A protein surface made of exposed strands and aromatic rings poses two chemical problems at once: backbone groups need precisely placed hydrogen-bond partners, and bulky rings need something shaped to cover them. The target here, a Spaetzle domain-containing protein from Aphidius gifuensis, presents such a site to a 64-residue minibinder. Every structure below is predicted, and every verdict on binding is computed from those structures rather than measured.

Target sequence: MFLLFTETTSHFVNVSNNLQELTETSICKLTGLCEAASENELKLIEKAITTISAKNIDVNPISDKLSPEVLKSMEIDNSYNLCSSKIQLLRPVKVLSEKKTWELVLNNAEFEQAIRVKICKAPEKPCNWPSQPNYKSWCHQEYSSRILYSVRLDGTIFKENFQIPSGCCCYGKWLE

Starting binder, the first lead: QKEFKMPNDQEFVKLFKRLLELKEQKDKKKFIKAFGEIMSYAREKGFDDDTKKFLFEFFKKFFQ

This is the structural model for those sequences.
Amino acid sequence: MFLLFTETTSHFVNVSNNLQELTETSICKLTGLCEAASENELKLIEKAITTISAKNIDVNPISDKLSPEVLKSMEIDNSYNLCSSKIQLLRPVKVLSEKKTWELVLNNAEFEQAIRVKICKAPEKPCNWPSQPNYKSWCHQEYSSRILYSVRLDGTIFKENFQIPSGCCCYGKWLE
Amino acid sequence: QKEFKMPNDQEFVKLFKRLLELKEQKDKKKFIKAFGEIMSYAREKGFDDDTKKFLFEFFKKFFQ
Repeated sequence: MFLLFTETTSHFVNVSNNLQELTETSICKLTGLCEAASENELKLIEKAITTISAKNIDVNPISDKLSPEVLKSMEIDNSYNLCSSKIQLLRPVKVLSEKKTWELVLNNAEFEQAIRVKICKAPEKPCNWPSQPNYKSWCHQEYSSRILYSVRLDGTIFKENFQIPSGCCCYGKWLE
Repeated sequence: QKEFKMPNDQEFVKLFKRLLELKEQKDKKKFIKAFGEIMSYAREKGFDDDTKKFLFEFFKKFFQ
């Protein structure tokens, strides 16, 4: 059962909003990269960003872009690739760290740490590869480490490593 | 046990499909020739040793 539907507070009038909420919640659950947080959490992030600007704190964030070539690959049929993937630009504010703790990541209209993710469309399913009884193949989600500026509940600004979905690769093995 | 990361290369997939077809036909002479062709392609494209080992394991299993 997909938890997406249990997390929404059902509003019939906002069909497109419901689709966005389901997609955003699904990505958050799948990746640990969430673009939503509580009002108090967002206030902490806002305060930290304001502090960086007001005190000229030396931060050098990296923010990804989507190139036209990257966007075009989202439309390409999987016949040329062993594993189909979705490429998306995320601006998360709440991210699951490598230590399995949720951290507040600095992102708002004025301070951007955008992350390009590449998510398997059918993780752990067979690759687009000729089938063979004694051979198994599957698409596996790859991750890469990314440093993001974050804020603790006490307001301390820090850097942390996060695992970012970075590719969808075909793996195989012989069964005999 | 030994997982292998597949090359994402359309020509490699076509050549490997050819090997699978020849394995089904049990045509040893054509299979050996097709194996030589895919190994040559893998060398030309600079595929890693894991790719070549995967192909060699497939070749060995044909003769078992």

## Mutant 1: M6L, N8L, L20F

Together, M6L, N8L and L20F are computed to be strongly unfavorable. In the starting binder, M6 rests against target L82, W129 and C170 and pairs its backbone with C170. N8 hydrogen-bonds to target N81, and L20 meets target P130 and Q132. The mutant cannot be placed reliably, and no single substitution can be blamed.

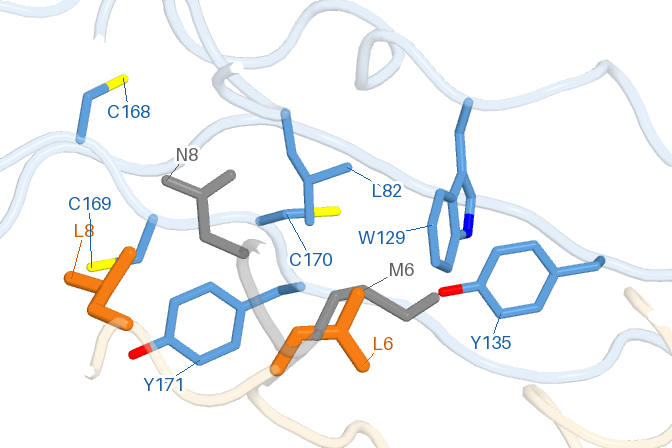
M6L and N8L, old side chains in gray and new in orange, with target residues including L82, W129 and C170 in blue. Only one of the repeated predictions is pictured each time, with dashes for its possible hydrogen bonds; the description keeps to bonds found in a majority of the models.

## Mutant 2: F16Y

With F16Y, predicted affinity is lower. F16, on the binder's first helix, lies against target W129. The added hydroxyl may be awkward to bury there, though the mutant's placement is too uncertain to confirm this.

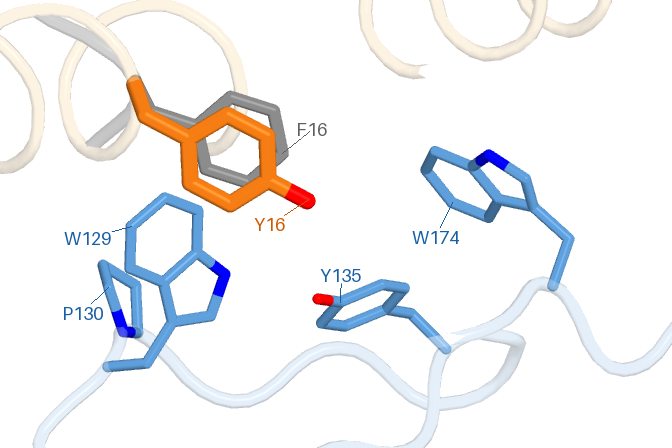
F16Y overlaid on the earlier pose, with target W129, P130, Y135 and W174.

## Mutant 3: N8H, V13A, F54P

The combination of N8H, V13A and F54P underperforms badly in silico and yields no trustworthy complex. Besides altering N8, it shrinks V13, which touches target L82, and removes the ring that meets target Y135 and W174. Proline could also disrupt the binder's third helix.

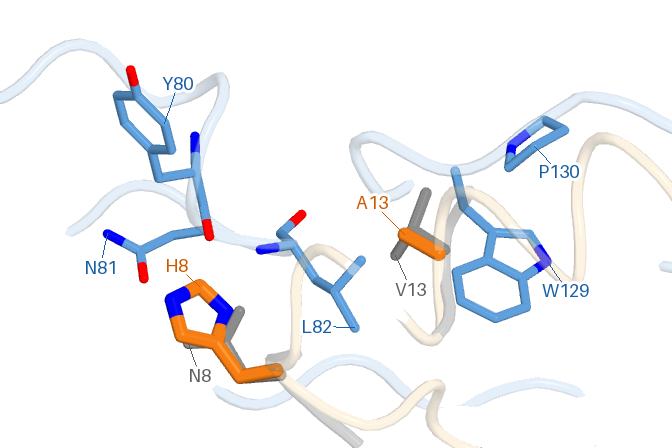
N8H and V13A overlaid on the earlier pose, with target Y80, N81 and L82.

## Mutant 4: P7V

P7V is predicted to be harmful. Binder P7 only grazes target L82, so contacts explain little, and the mutant's position is unresolved. Proline's rigidity may help shape the binder's N-terminal loop.

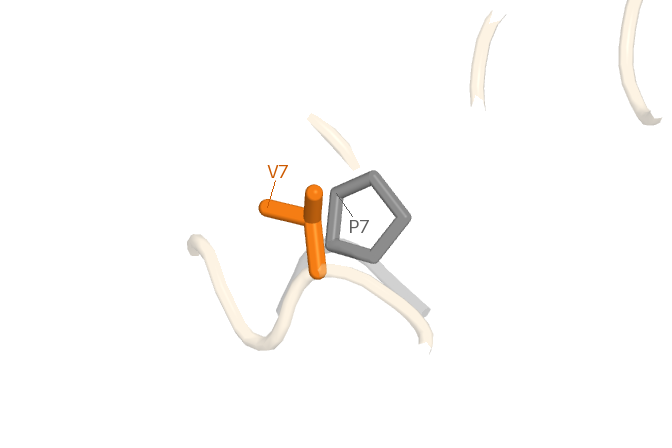
P7V, with no target residue near enough to draw.

## Mutant 5: K5W, Q10L, V13W

Predicted affinity is much lower with K5W, Q10L and V13W. Originally, K5 lies along target C169 and Y171, Q10 against target Y80, and V13 against target L82. Two tryptophans may be too bulky, but there is no dependable model to check.

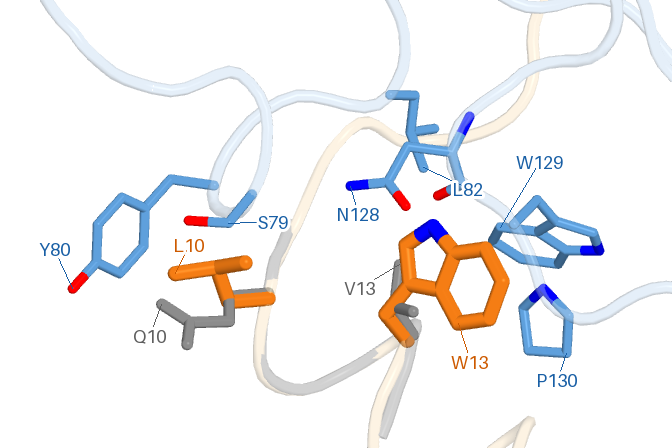
V13W and Q10L overlaid on the earlier pose, with target Y80, L82 and W129.

## Mutant 6: F4M, M6S, F16K

F4M, M6S and F16K are predicted to be very harmful as a set, leaving no clear binding mode. Binder F4 pairs its backbone with target G172, while M6 and F16 both cover target W129. Serine and lysine would probably cover that indole poorly.

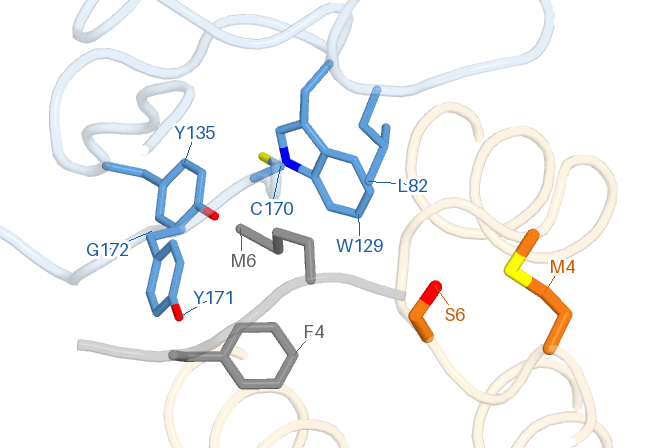
M6S and F4M overlaid on the earlier pose, with target W129, C170 and G172.

## Mutant 7: E3K, M6S, F12L

Combining E3K, M6S and F12L is computed to be highly unfavorable. Binder E3 leans on target W138, and F12 just brushes target W129. The mutant's contacts cannot be trusted. Losing the hydrophobic M6 is again a suspect, although it is not tested alone.

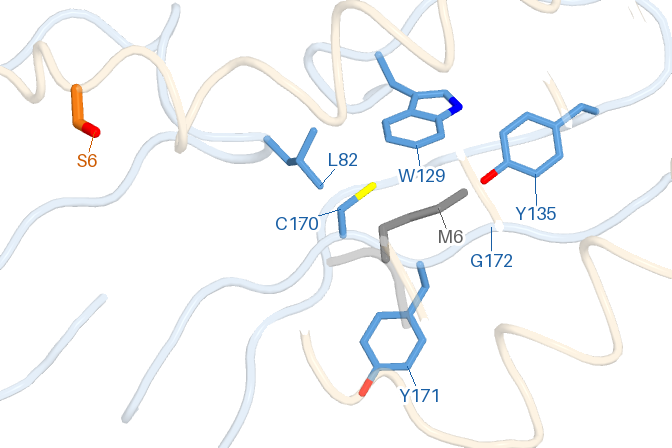
M6S overlaid on the earlier pose, with target L82, W129 and C170.

## Mutant 8: N8H

N8H alone underperforms in silico, with no reliable placement. Histidine may fail to reproduce asparagine's hydrogen bond to target N81. The starting binder remains the current lead.

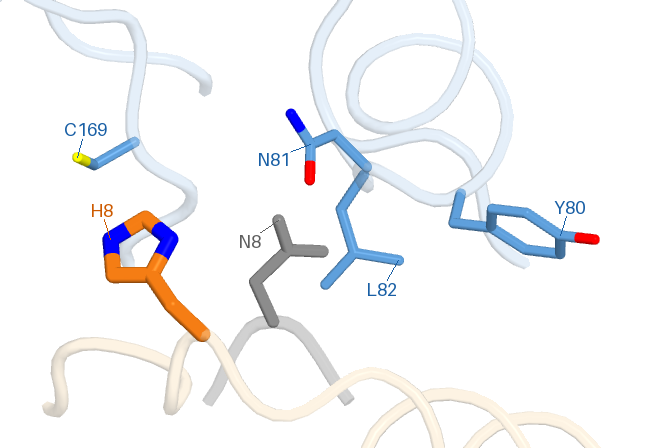
N8H with target Y80, N81, L82 and C169.

## Mutant 9: F54H

F54H is computed to be favorable and becomes the current lead. Phenylalanine lay against target Y135 and W174; histidine keeps the Y135 contact and adds a hydrogen bond to it. A ring that can also hydrogen-bond plausibly suits tyrosine better. Elsewhere, binder L20 shifts from target P130 to W129, binder F58 reaches target Y135, and binder Q10 leaves target Y80.

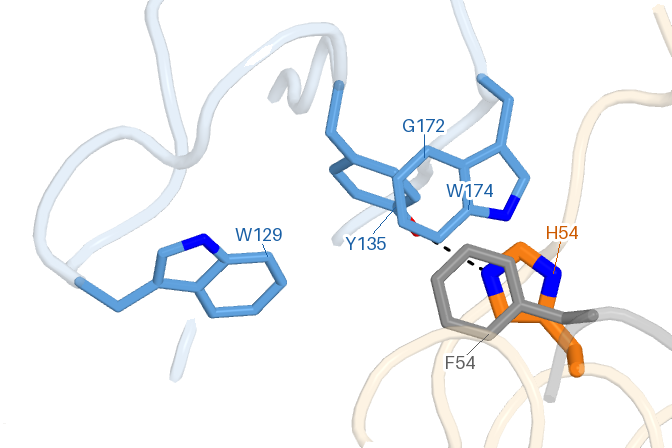
F54H with target W129, Y135, G172 and W174.

## Mutant 10: F4L, M6I, K23M

Adding F4L, M6I and K23M gives higher predicted affinity, and all three are kept. The backbone hydrogen bonds from binder positions 4 and 6 survive. I6 retains methionine's partners and adds target Y171, M23 settles against target Q132, which lysine hardly reached, and binder E3 picks up target K173. Closer hydrophobic packing may be responsible, but the credit cannot be divided.

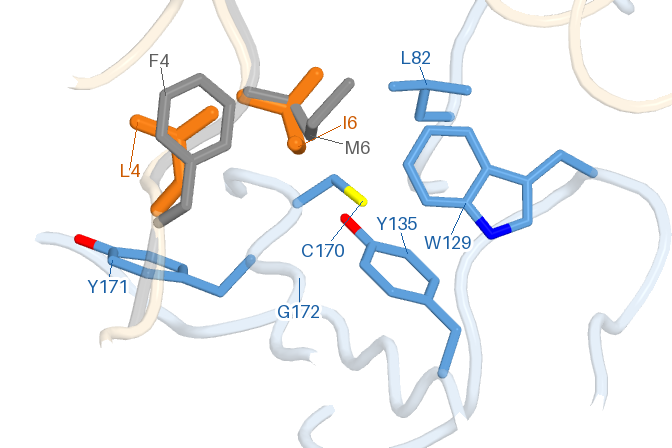
M6I and F4L with target L82, W129, C170, Y171 and G172.

## Mutant 11: K5R, F58G

K5R with F58G outperforms the current lead in silico, and both carry forward. R5 keeps target Y171, gives up C169 and forms a salt bridge with target E142. G58 loses the packing on target Y135 and W174, which binder F16 now contacts. Binder Q1 gains a hydrogen bond to target E176, while K17 loses its bonds to the target backbone and E3 leaves target K173. The salt bridge, the repacking or both could explain the gain.

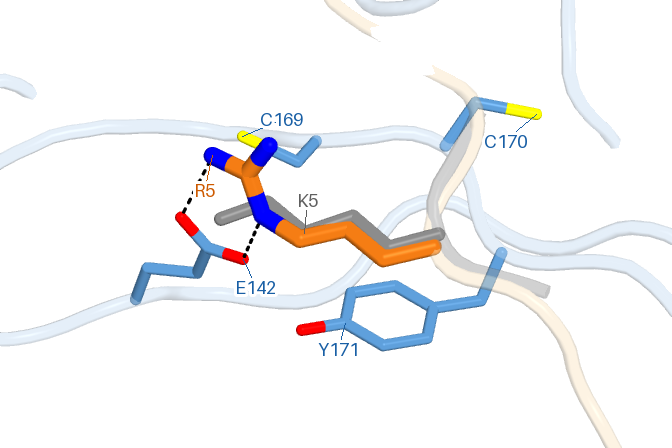
K5R with target E142, C169, C170 and Y171.

## Mutant 12: Q10P, V13I, G46Q

Q10P, V13I and G46Q leave predicted affinity about unchanged and are not adopted. Position 10, back against target Y80 in the current lead, keeps that partner, as position 13 keeps target L82. Position 46 makes no lasting contact either way.

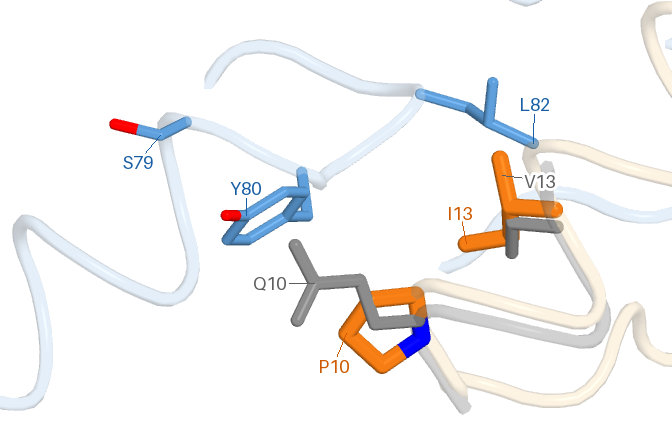
V13I and Q10P with target S79, Y80 and L82.

## Mutant 13: F16L, G58A

The pair F16L and G58A is predicted to be very harmful. Binder F16 spans target W129, Y135 and W174, whereas leucine reaches only W129. A58 makes no stable contact, and binder R5 loses its packing against target E142. The missing ring is the likelier cause, though alanine may contribute.

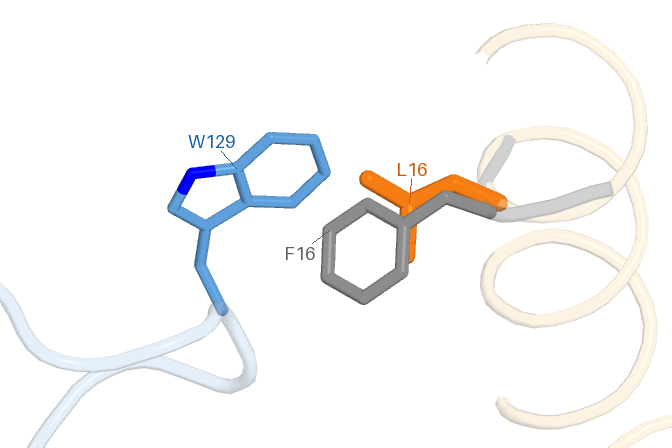
F16L beside target W129, with the old binder overlaid on the new pose.

## Mutant 14: Q10P

On its own, Q10P is predicted to be harmless but no improvement, so the current lead stands. Proline here loses contact with target Y80, suggesting that this contact contributes little.

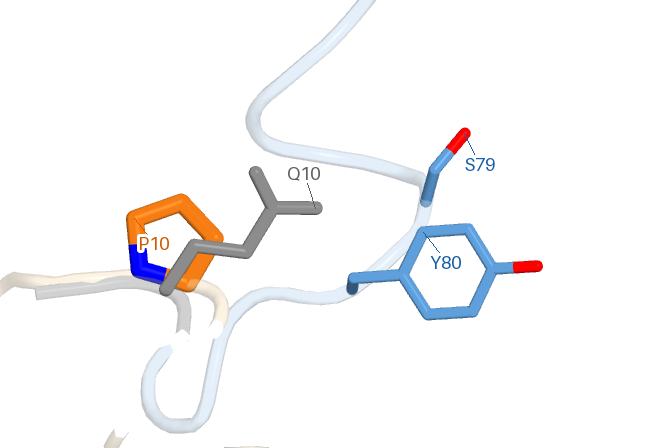
Q10P with target S79 and Y80.

## Mutant 15: Q1N, K2F, Q10P

Q1N, K2F and Q10P roughly match the current lead in silico and are set aside. N1 keeps the hydrogen bond to target E176 and adds one to the backbone of target W174. F2, like lysine, only skims target G172 and K173. Binder E3 loses target Y171, perhaps offsetting any gain.

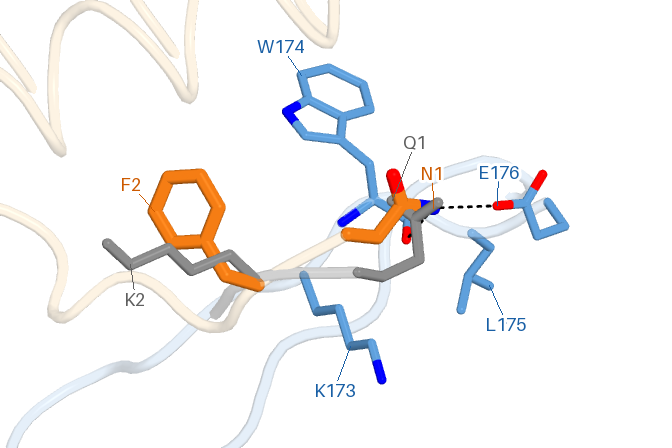
Q1N and K2F with target K173, W174, L175 and E176.

## Mutant 16: Q1N, Q10P, E57I

The set Q1N, Q10P and E57I is computed to be about neutral and is not kept. N1 trades target E176 for K173 and W174, P10 hardly reaches target Y80, and I57 rests on target W174 as glutamate did. Charge at position 57 therefore seems dispensable.

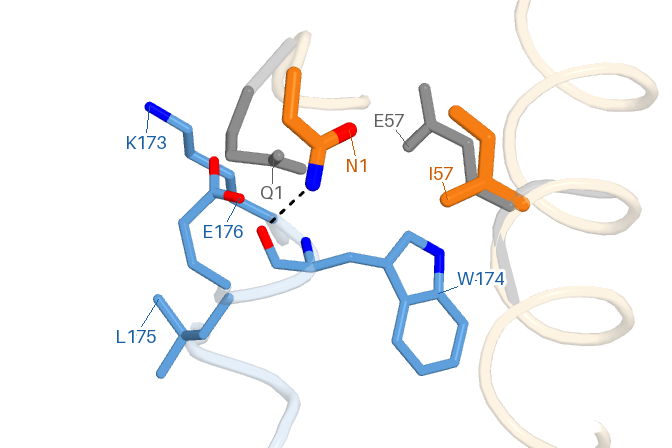
Q1N and E57I with target K173, W174, L175 and E176.

## Mutant 17: F16Y, H54M

With F16Y and H54M, predicted affinity is far lower. Y16 touches target W129 but no longer Y135 or W174. M54 still meets target Y135 but loses the hydrogen bond to it, along with packing on target K173 and W174. Binder Q1, E3 and L20 also shed contacts. Earlier single substitutions at 16 and 54 suggest that both changes could hurt.

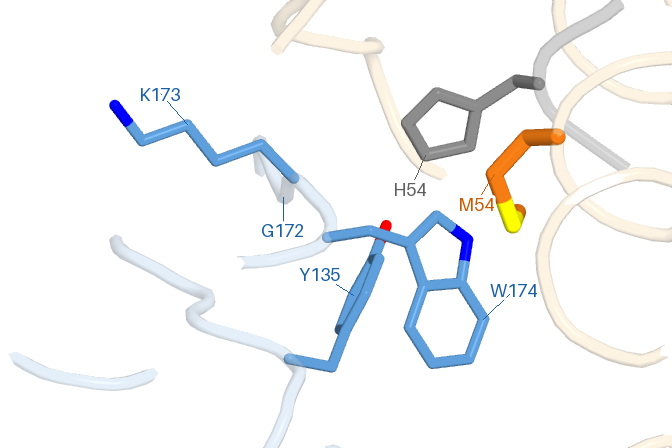
H54M with target Y135, G172, K173 and W174.

## What this target wants

The best design is mutant 11, carrying F4L, K5R, M6I, K23M, F54H and F58G. It far outperforms the start in silico, and its interface is predicted with confidence.

Final sequence: QKELRIPNDQEFVKLFKRLLELMEQKDKKKFIKAFGEIMSYAREKGFDDDTKKHLFEGFKKFFQ

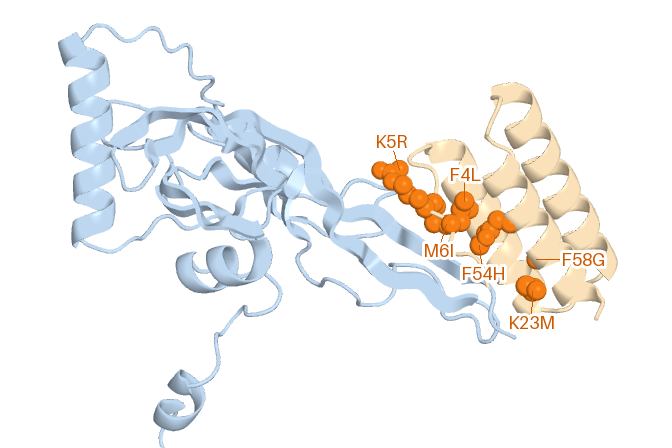
The final complex, with the target in pale blue, the binder in pale orange and substituted side chains as orange spheres.

The predictions favor a binder loop that pairs its backbone with target G172 and C170 through positions 4 and 6. In the best model, a hydrophobic isoleucine at 6 covers target L82, W129 and Y171, and arginine at 5 reaches target E142, although neither substitution is tested alone.

Against the target's aromatic W129, Y135 and W174, they favor phenylalanine at binder position 16, supported by nonpolar L20 and M23, and a hydrogen-bonding ring at 54. Histidine there is the only gain traced to a single substitution. Binder positions 1, 2, 10 and 57 appear more tolerant, and 58 needs no large side chain alongside R5.

The predictions argue against F16Y, P7V and N8H, each unfavorable alone. With less certainty, because they come only in combinations, they also discourage serine at 6, leucine or lysine at 16, proline or methionine at 54, and tryptophan at 5 and 13.